# Editing a minibinder against a YdhG-like protein

A lysine, long and positively charged, sits on a loop of a bacterial YdhG-like domain-containing protein, in a site rich in tyrosines. This protein is the target of a 69-residue helical minibinder. All structures and outcomes here are model predictions, and experiments might show something different.

Target sequence: MSEQKTRPNTGDVAQFIAQIEDAAKRADSLALITMMETITGAPPVLWGTMIGFDRYHYRYASGHDGDAFLVGFAQRKTEFSIYLMGTYSPEETEQRDALLAKLGKHRMGKGCLYVKRLSDIDMSVLEQLARNSVATLRATYPET

Starting binder: QSYSKEEVFNYARFLLQLLRQGRGKRKIIKKIRELVEEIKESGDEDLYREFKQEFPDVIELLERAEKEQ

Predicted complex (target, then binder):
């Protein structure tokens, strides 16, 4: 049965990271893991090809439900997707934009940032963005 | 420019949760409308069809907002 939504799985994160051929991207992935594990207090978990930290439960009005991670990333073909959904609330826009102006080279997606290499950005600024995102999501989904 | 299904769905779900909490309703509806317009403008017909199937409440919300104008 094909999966409709990305879900956490029991895959070995260390083995998954070891299979990244580019040593620089592998080191960047480990740095993101260290940062996000420290922020959340939760271990890394595979969600398909994404690595996520902690989780919250959501429920649609239709009755469908599922889980999502609080913060995470994916090492894609040409860049990292760094998931910072909590900073995309309207109330967070001014603070997020001020931090993004100091971050370094990036592109914005929906609920995420795209970054080619961590050496292109200020990691302390990224850490603050991630802390803000996690705090907002925990406040938005208090049952996690 | 195209977005992944997962990116679009996660963002829509988050915006709907904020809306249920009653803060920034007008700004949130604006963001939802912008997202739907971006999906339509991308030309990805499969994405838009799947979005409507998963988020019928978004479609109803936007239709009501248009009628109240």
């Amino acid at each position: 049965m094909s999966e409709q939504k990305t879900r956490p799985n029991t895959g070995d994160v260390a083995q998954f990271i070891a299979q990244i051929e580019d040593a620089a991207k592998r080191a960047d992935s480990l740095a993101l893991i260290t940062m996000m594990e420290t922020i959340t207090g939760a271990p890394p978990v595979l969600w398909g090809t994404m690595i996520g930290f902690d989780r919250y439960h959501y429920r649609y009005a239709s009755g469908h439900d599922g889980d999502a991670f609080l913060v995470g990333f994916a090492q894609r073909k040409t860049e990292f997707s760094i998931y910072l959904m909590g900073t995309y609330s309207p109330e967070e826009t001014e603070q997020r934009d001020a931090l993004l102006a100091k971050l370094g080279k990036h592109r914005m997606g929906k609920g995420c940032l795209y970054v080619k290499r961590l050496s292109d950005i200020d990691m302390s600024v990224l850490e603050q963005l991630a802390r803000n995102s996690v705090a907002t999501l925990r406040a938005t989904y208090p049952e996690t | 420019q195209s977005y992944s299904k997962e990116e679009v769905f996660n963002y829509a779900r988050f915006l709907l949760q904020l809306l249920r909490q009653g803060r920034g309703k007008r700004k949130i509806i604006k963001k939802i409308r912008e997202l739907v317009e971006e999906i339509k403008e991308s030309g990805d017909e499969d994405l838009y069809r799947e979005f409507k199937q998963e988020f019928p409440d978004v479609i109803e919300l936007l239709e009501r907002a248009e009628k109240e104008q």

The binder's first helix runs across the site, with Glu7 and Tyr11 against target Lys110, Arg13 against target Tyr58 and Tyr60, and Phe14 against target Met85 and Leu137. Each variant is made from, and compared with, the current lead, initially the starting binder. Edited residues always belong to the binder.

## Glu6→Ser/Arg13→Thr/Gln17→Thr/Phe51→Val

Do these edits bring about stronger binding than the current lead's?

Prediction: No; binding roughly matches, and the lead stays. Ser6 loses contact with target Met50, while Thr13 still reaches both target tyrosines. Thr17 gives up target Thr140 but hydrogen-bonds to Tyr141. Position 51 lies off the interface.

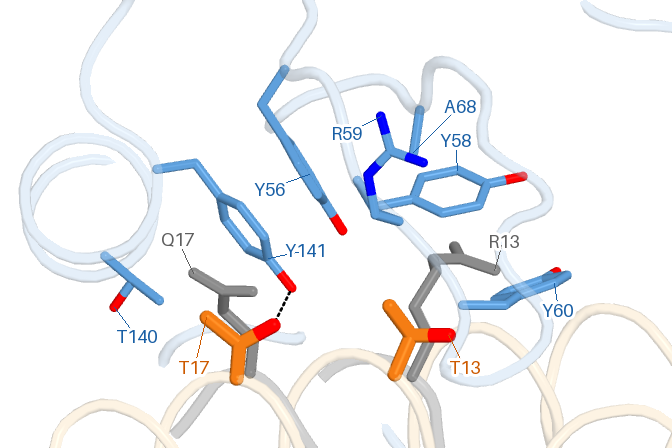
Arg13→Thr and Gln17→Thr near target Tyr58, Tyr60 and Tyr141, with old side chains gray, new ones orange and target residues blue. In every panel, a dashed line is a polar contact in that particular model; a bond that most other predictions lack is treated as absent in the text.

## Asn10→Thr/Phe14→Val

Should I prioritize this pair when choosing binders to make?

Prediction: No; binding falls, and no reliable pose emerges. Asn10 only grazes target Met85, but Phe14 lies against the target's Met85, Gly86, Ser89 and Leu137. Valine is probably too short for this largely nonpolar patch, though the edits are not separated.

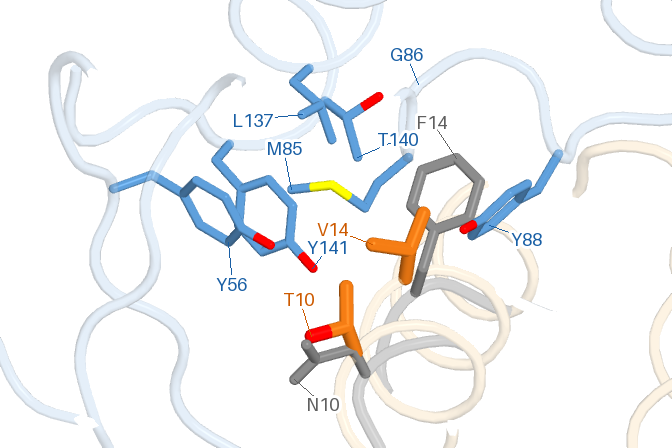
Phe14→Val and Asn10→Thr near target Met85, Gly86 and Leu137.

## Leu18→Gln/Phe55→Val

Does this pair weaken or strengthen the binder's grip?

Prediction: Neither; the grip is essentially unchanged, and the lead stays. Gln18 replaces leucine's packing on target Ser89 with hydrogen bonds to Ser89 and Thr140. Val55 no longer reaches target Tyr60, and binder Glu7 trades its hydrogen bonds to target Lys110 and Tyr114 for one to Tyr83. Gains and losses may cancel.

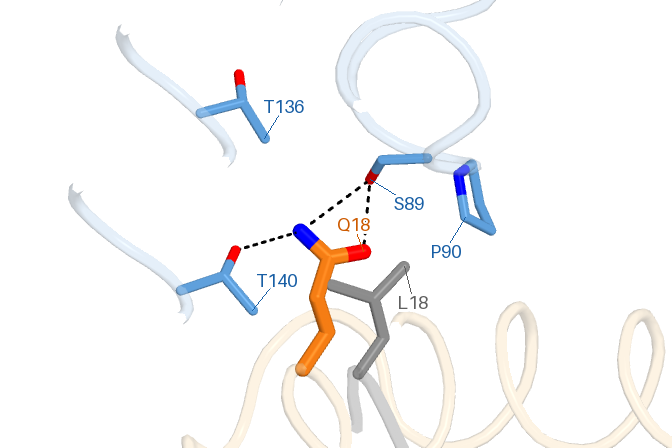
Leu18→Gln beside target Ser89 and Thr140.

## Arg13→Ile/Ile28→Val

Does this variant bind more strongly than the current lead?

Prediction: Yes, and it becomes the lead. Ile13 keeps arginine's contacts with target Tyr58 and Tyr60, and Val28, on the second helix, stays against target Pro90. A compact hydrocarbon may suit those aromatic rings. Hydrogen bonds also appear from binder Arg23 to target Thr140 and from binder Glu54 to target Tyr60, so the source of the gain is uncertain.

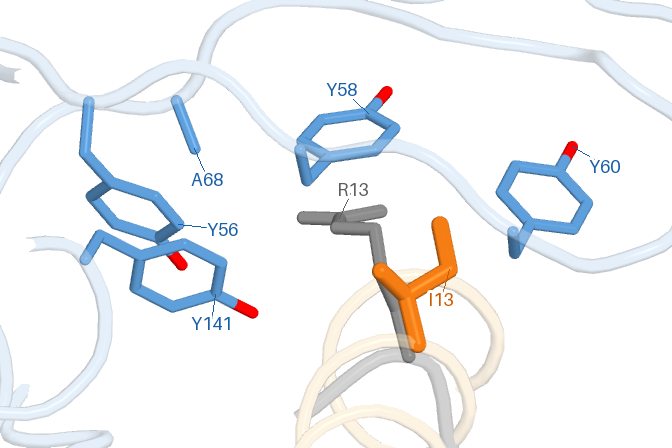
Arg13→Ile beside target Tyr58 and Tyr60.

## Phe14→Trp/Glu50→Ala/Gln53→Glu

Should I prioritize these edits?

Prediction: Yes; binding rises, and all three carry forward. Trp14 keeps phenylalanine's contacts with target Met85 and Leu137, extends to Thr136, Thr140 and Tyr141, and hydrogen-bonds to the backbone at Met85 and Tyr88. Its broad ring and NH group are the likeliest cause, since positions 50 and 53 make no lasting target contact.

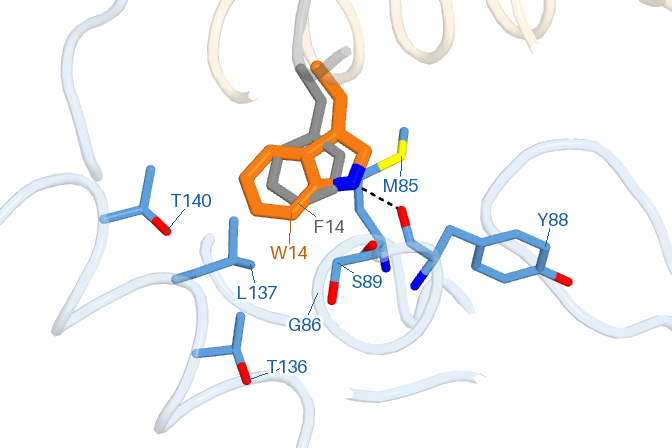
Phe14→Trp among target Met85, Tyr88, Leu137 and Thr140.

## Ile13→Trp/Arg20→Glu

What does this pair do to the grip?

Prediction: It weakens it. Trp13 contacts target Tyr60 and His64 but leaves Tyr58, and position 20 moves its hydrogen bond from the target's Arg59 backbone to that of Ala61. Binder Glu54 loses its bond to target Tyr60. Tryptophan may be too bulky here, or the charge reversal may cost something.

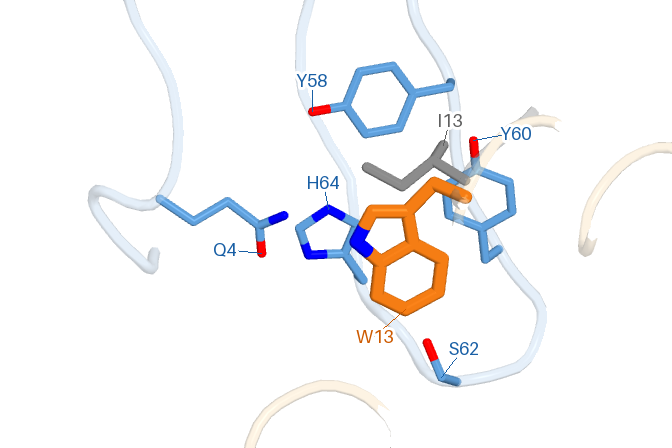
Ile13→Trp near target Tyr58, Tyr60 and His64.

## Glu7→Tyr/Leu18→Tyr

Do these tyrosines bring about stronger binding?

Prediction: No; binding weakens sharply, with no dependable pose. Glu7 hydrogen-bonds to the target's Lys110 backbone and Tyr114, while Leu18 rests on target Ser89. Large rings may crowd either spot, and Tyr7 removes a negative charge beside the lysine.

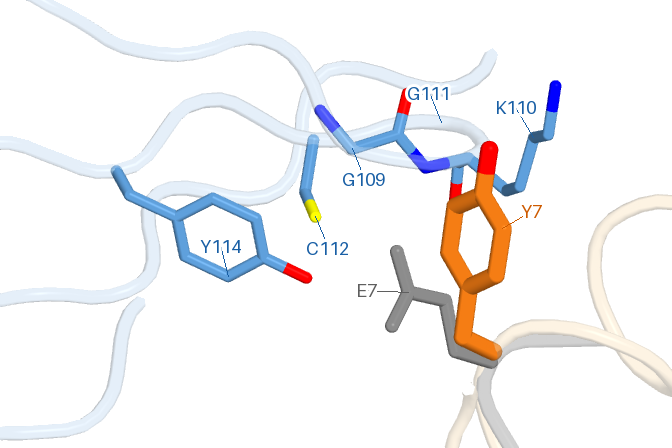
Glu7→Tyr, overlaid on the earlier pose, near target Lys110 and Tyr114.

## Tyr3→Arg/Lys5→Val

Is this pair worth prioritizing?

Prediction: Not particularly; binding is about the same, and the lead stays. Position 3 leaves target Lys110 and brings a positive charge near target Arg76, while Val5 only brushes target Gln4, which lysine rests against. These contacts near the binder's N-terminus seem to matter little.

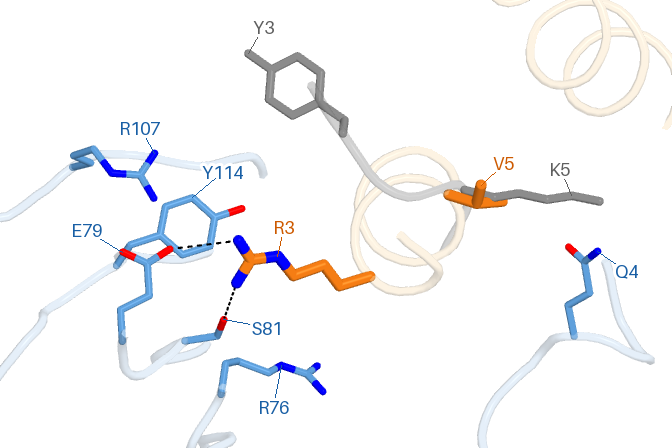
Tyr3→Arg and Lys5→Val near target Gln4 and Arg76, with the old binder overlaid on the new pose.

## Glu7→Tyr/Trp14→Phe/Gln21→Leu/Val28→Tyr

Do these edits weaken or strengthen the grip?

Prediction: They weaken it greatly, leaving the pose unresolved. Phe14 and Leu21 cannot make their predecessors' side-chain hydrogen bonds to the target backbone, and Tyr28 adds bulk by target Pro90. Phenylalanine docks well in the starting binder, so suspicion falls more on the recurring Glu7→Tyr, without proof.

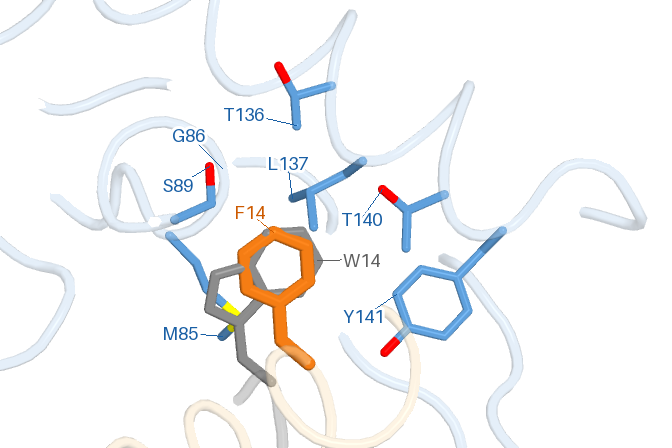
Trp14→Phe near target Met85 and Leu137.

## Asn10→Phe/Gly24→Ala/Glu54→Lys

Does this variant outbind the current lead?

Prediction: No; binding weakens. Phe10 trades a hydrogen bond to target Lys5 for packing on Thr6, Tyr58 and Ala68. Ala24 settles against target Pro90, and Lys54 keeps a bond to target Tyr60 while forming a salt bridge with Glu3. These added contacts do not explain the decline.

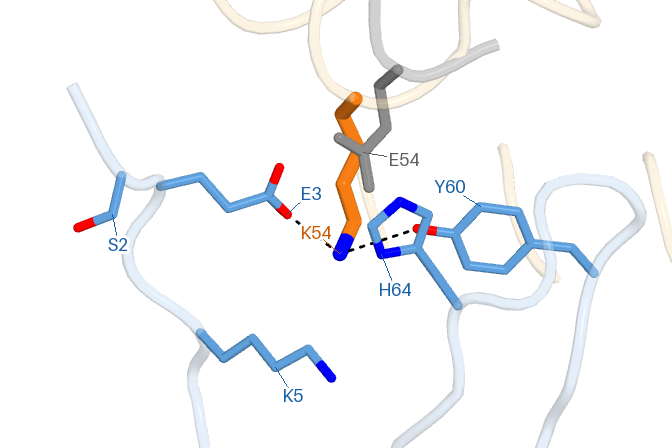
Glu54→Lys near target Glu3 and Tyr60.

## Trp14→Pro/Gln17→Thr/Ile32→Leu

Should I put this variant forward?

Prediction: No; binding falls steeply, and the pose shifts. Of tryptophan's many target partners, Pro14 keeps only Met85, and proline also tends to disrupt helices. It is the likely cause, since Thr17 appears in an earlier neutral variant and again bonds to target Tyr141, while position 32 is off the interface.

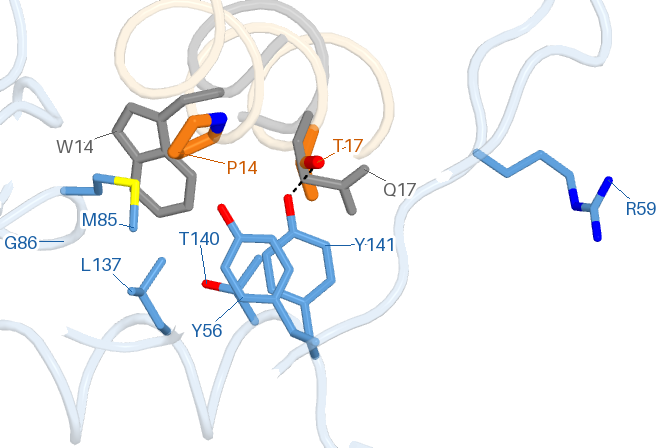
Trp14→Pro and Gln17→Thr near target Met85, Leu137 and Tyr141.

## Lys27→Arg/Leu35→Lys/Glu54→Ala/Phe55→Tyr

How does the grip respond to these edits?

Prediction: It weakens greatly, and no trustworthy pose is found. Ala54 cannot hydrogen-bond to target Tyr60, and Lys35 may repel target Lys110. The edits at 27, by target Pro90, and 55, by Tyr60, are chemically milder, but none is isolated.

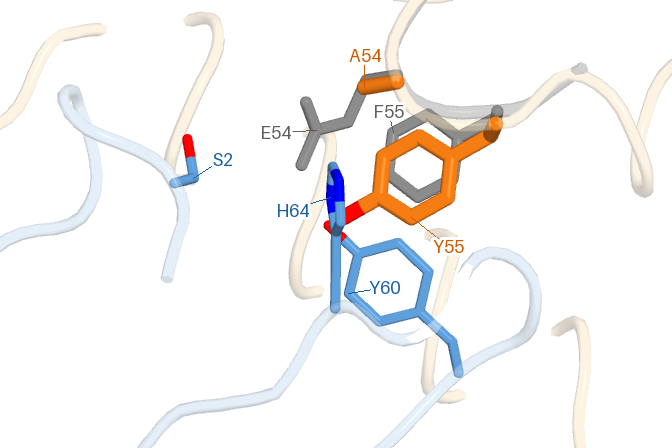
Glu54→Ala and Phe55→Tyr, overlaid on the earlier pose, near target Tyr60 and His64.

## Glu6→Tyr/Tyr11→Glu/Trp14→Val

Does stronger binding result from these edits?

Prediction: No; binding is much weaker, and the placement is uncertain. The variant replaces the glutamate bonded to target Thr6, the ring against target Tyr88 and Lys110, and the ring against Met85 and Leu137. Losing two aromatics on neighboring helical turns plausibly strips the center of the interface.

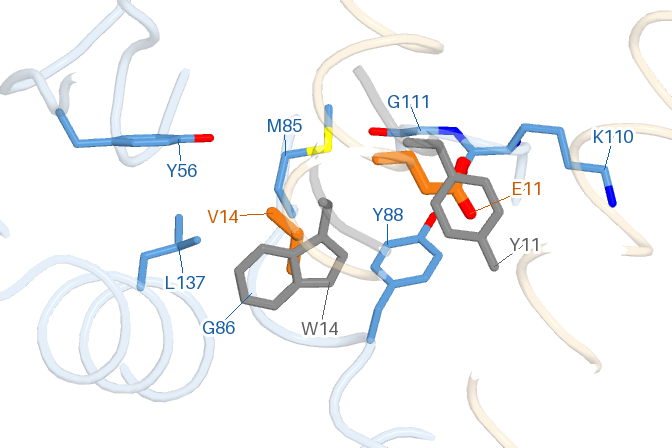
Trp14→Val and Tyr11→Glu near target Met85, Tyr88 and Lys110.

## Glu6→Ile/Ile13→Thr/Glu38→Lys/Glu54→Gln

Do these edits deserve priority?

Prediction: No; binding drops sharply, with no settled pose. Lys38 puts a like charge where glutamate forms a salt bridge with target Lys110, making it a strong suspect. Ile6 also lacks a polar group for target Thr6. Thr13 is tolerated in an earlier variant, and Gln54 could in principle still bond to target Tyr60.

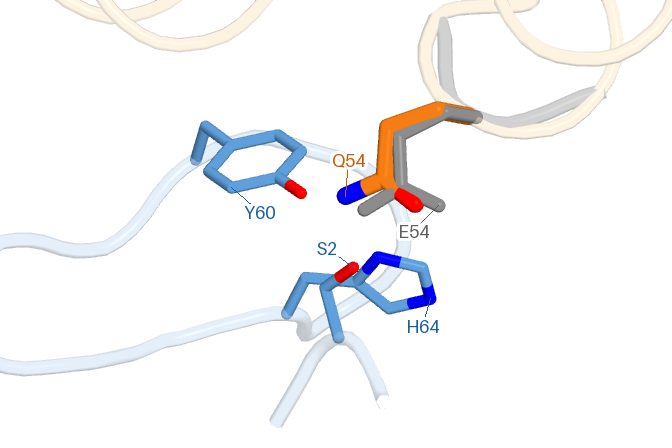
Glu54→Gln, overlaid on the earlier pose, near target Tyr60 and His64.

## Glu6→Asp/Ile13→Glu/Trp14→Pro

Is the grip weakened or strengthened here?

Prediction: It is greatly weakened, and the binder shifts. Asp6 keeps a bond to target Thr6, and Glu13 leaves target Tyr60 but bonds to Tyr56 and Tyr141. Pro14 again touches only target Met85, suggesting that new polar contacts cannot replace the ring's packing.

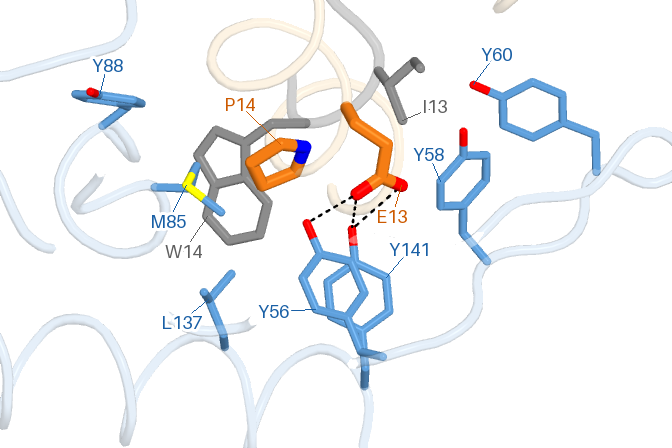
Trp14→Pro and Ile13→Glu near target Tyr56, Met85 and Tyr141.

## Glu6→Asp/Trp14→Tyr/Lys31→Met/Asp57→Ile

Does this variant bind more strongly than the current lead?

Prediction: Yes, and it takes over as the lead. Asp6 keeps the bonds to target Thr6 and adds packing on Lys5 and Thr6. Tyr14 covers the target's Met85, Gly86, Ser89 and Leu137, a smaller footprint than tryptophan's. Met31 skims target Tyr88, and Ile57 loses a faint contact with target Ala61. Binder Tyr11, Leu16 and Leu35 gain packing, so the benefit may lie in the overall fit.

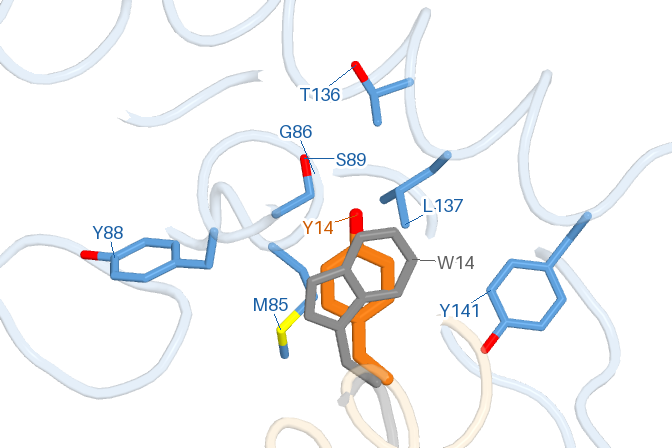
Trp14→Tyr among target Met85, Gly86, Ser89 and Leu137.

## Leu19→Val/Glu54→Lys/Glu60→Arg

Should I favor this variant?

Prediction: There is no particular reason; binding is about unchanged, and the lead stays. Lys54 keeps the bond to target Tyr60, loses one to His64 and touches Glu3. Positions 19 and 60 lie off the interface. Position 54 thus seems to accept either charge, which suggests the earlier Lys54 variant suffers from its other edits.

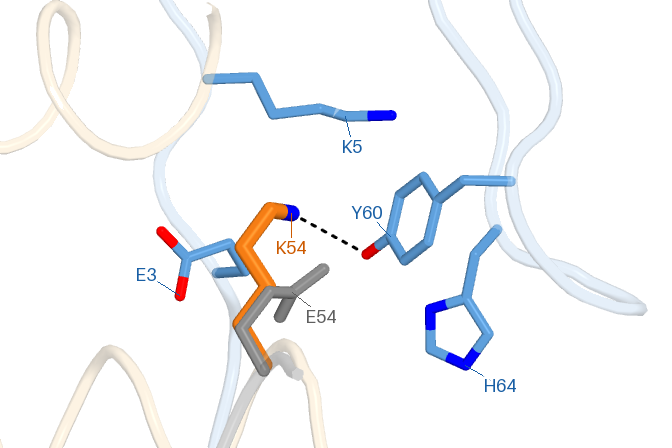
Glu54→Lys near target Glu3, Tyr60 and His64.

## Tyr3→Trp/Asp6→Arg/Gln17→Trp/Arg20→Tyr

Do these edits loosen or tighten the grip?

Prediction: They loosen it greatly. Trp3 stays on target Lys110, while Trp17 and Tyr20 add packing around target Arg59. However, Arg6 loses the bonds to target Thr6 and approaches the like-charged Arg76, and binder Glu7 lets go of target Lys110. The extra bulk may unseat these polar contacts.

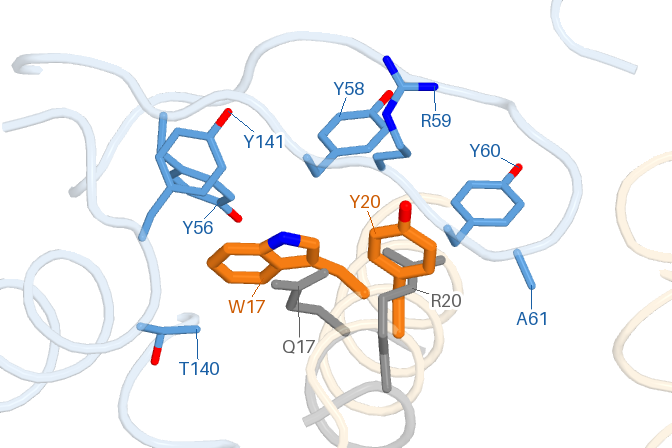
Gln17→Trp and Arg20→Tyr near target Tyr58, Arg59, Tyr60 and Tyr141.

## The accumulated edits

The best design carries Glu6→Asp/Arg13→Ile/Phe14→Tyr/Ile28→Val/Lys31→Met/Glu50→Ala/Gln53→Glu/Asp57→Ile. It is predicted to bind far better than the starting binder, through a confidently modelled interface.

Final binder: QSYSKDEVFNYAIYLLQLLRQGRGKRKVIKMIRELVEEIKESGDEDLYRAFKEEFPIVIELLERAEKEQ

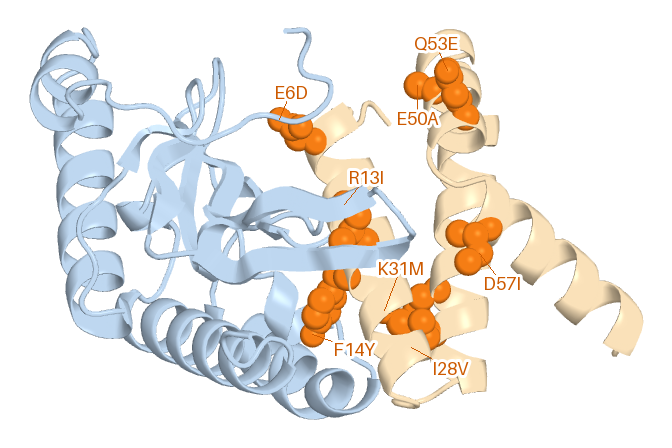
The whole final complex, with the target pale blue, the binder pale orange and side chains that differ from the start as orange spheres.

Because the edits come in groups, single-position preferences are inferences. The predictions favor an aromatic ring at binder position 14 against target Met85 and Leu137, with tyrosine in the best design, flanked by Tyr11 and a compact Ile13 on target Tyr58 and Tyr60. They favor acidic side chains at binder positions 7 and 38 around target Lys110, aspartate at 6 for target Thr6, and a hydrogen-bonding side chain at 54 for target Tyr60. They disfavor valine or proline at 14, tyrosine at 7, lysine at 35 or 38, and bulky rings added merely to gain contact.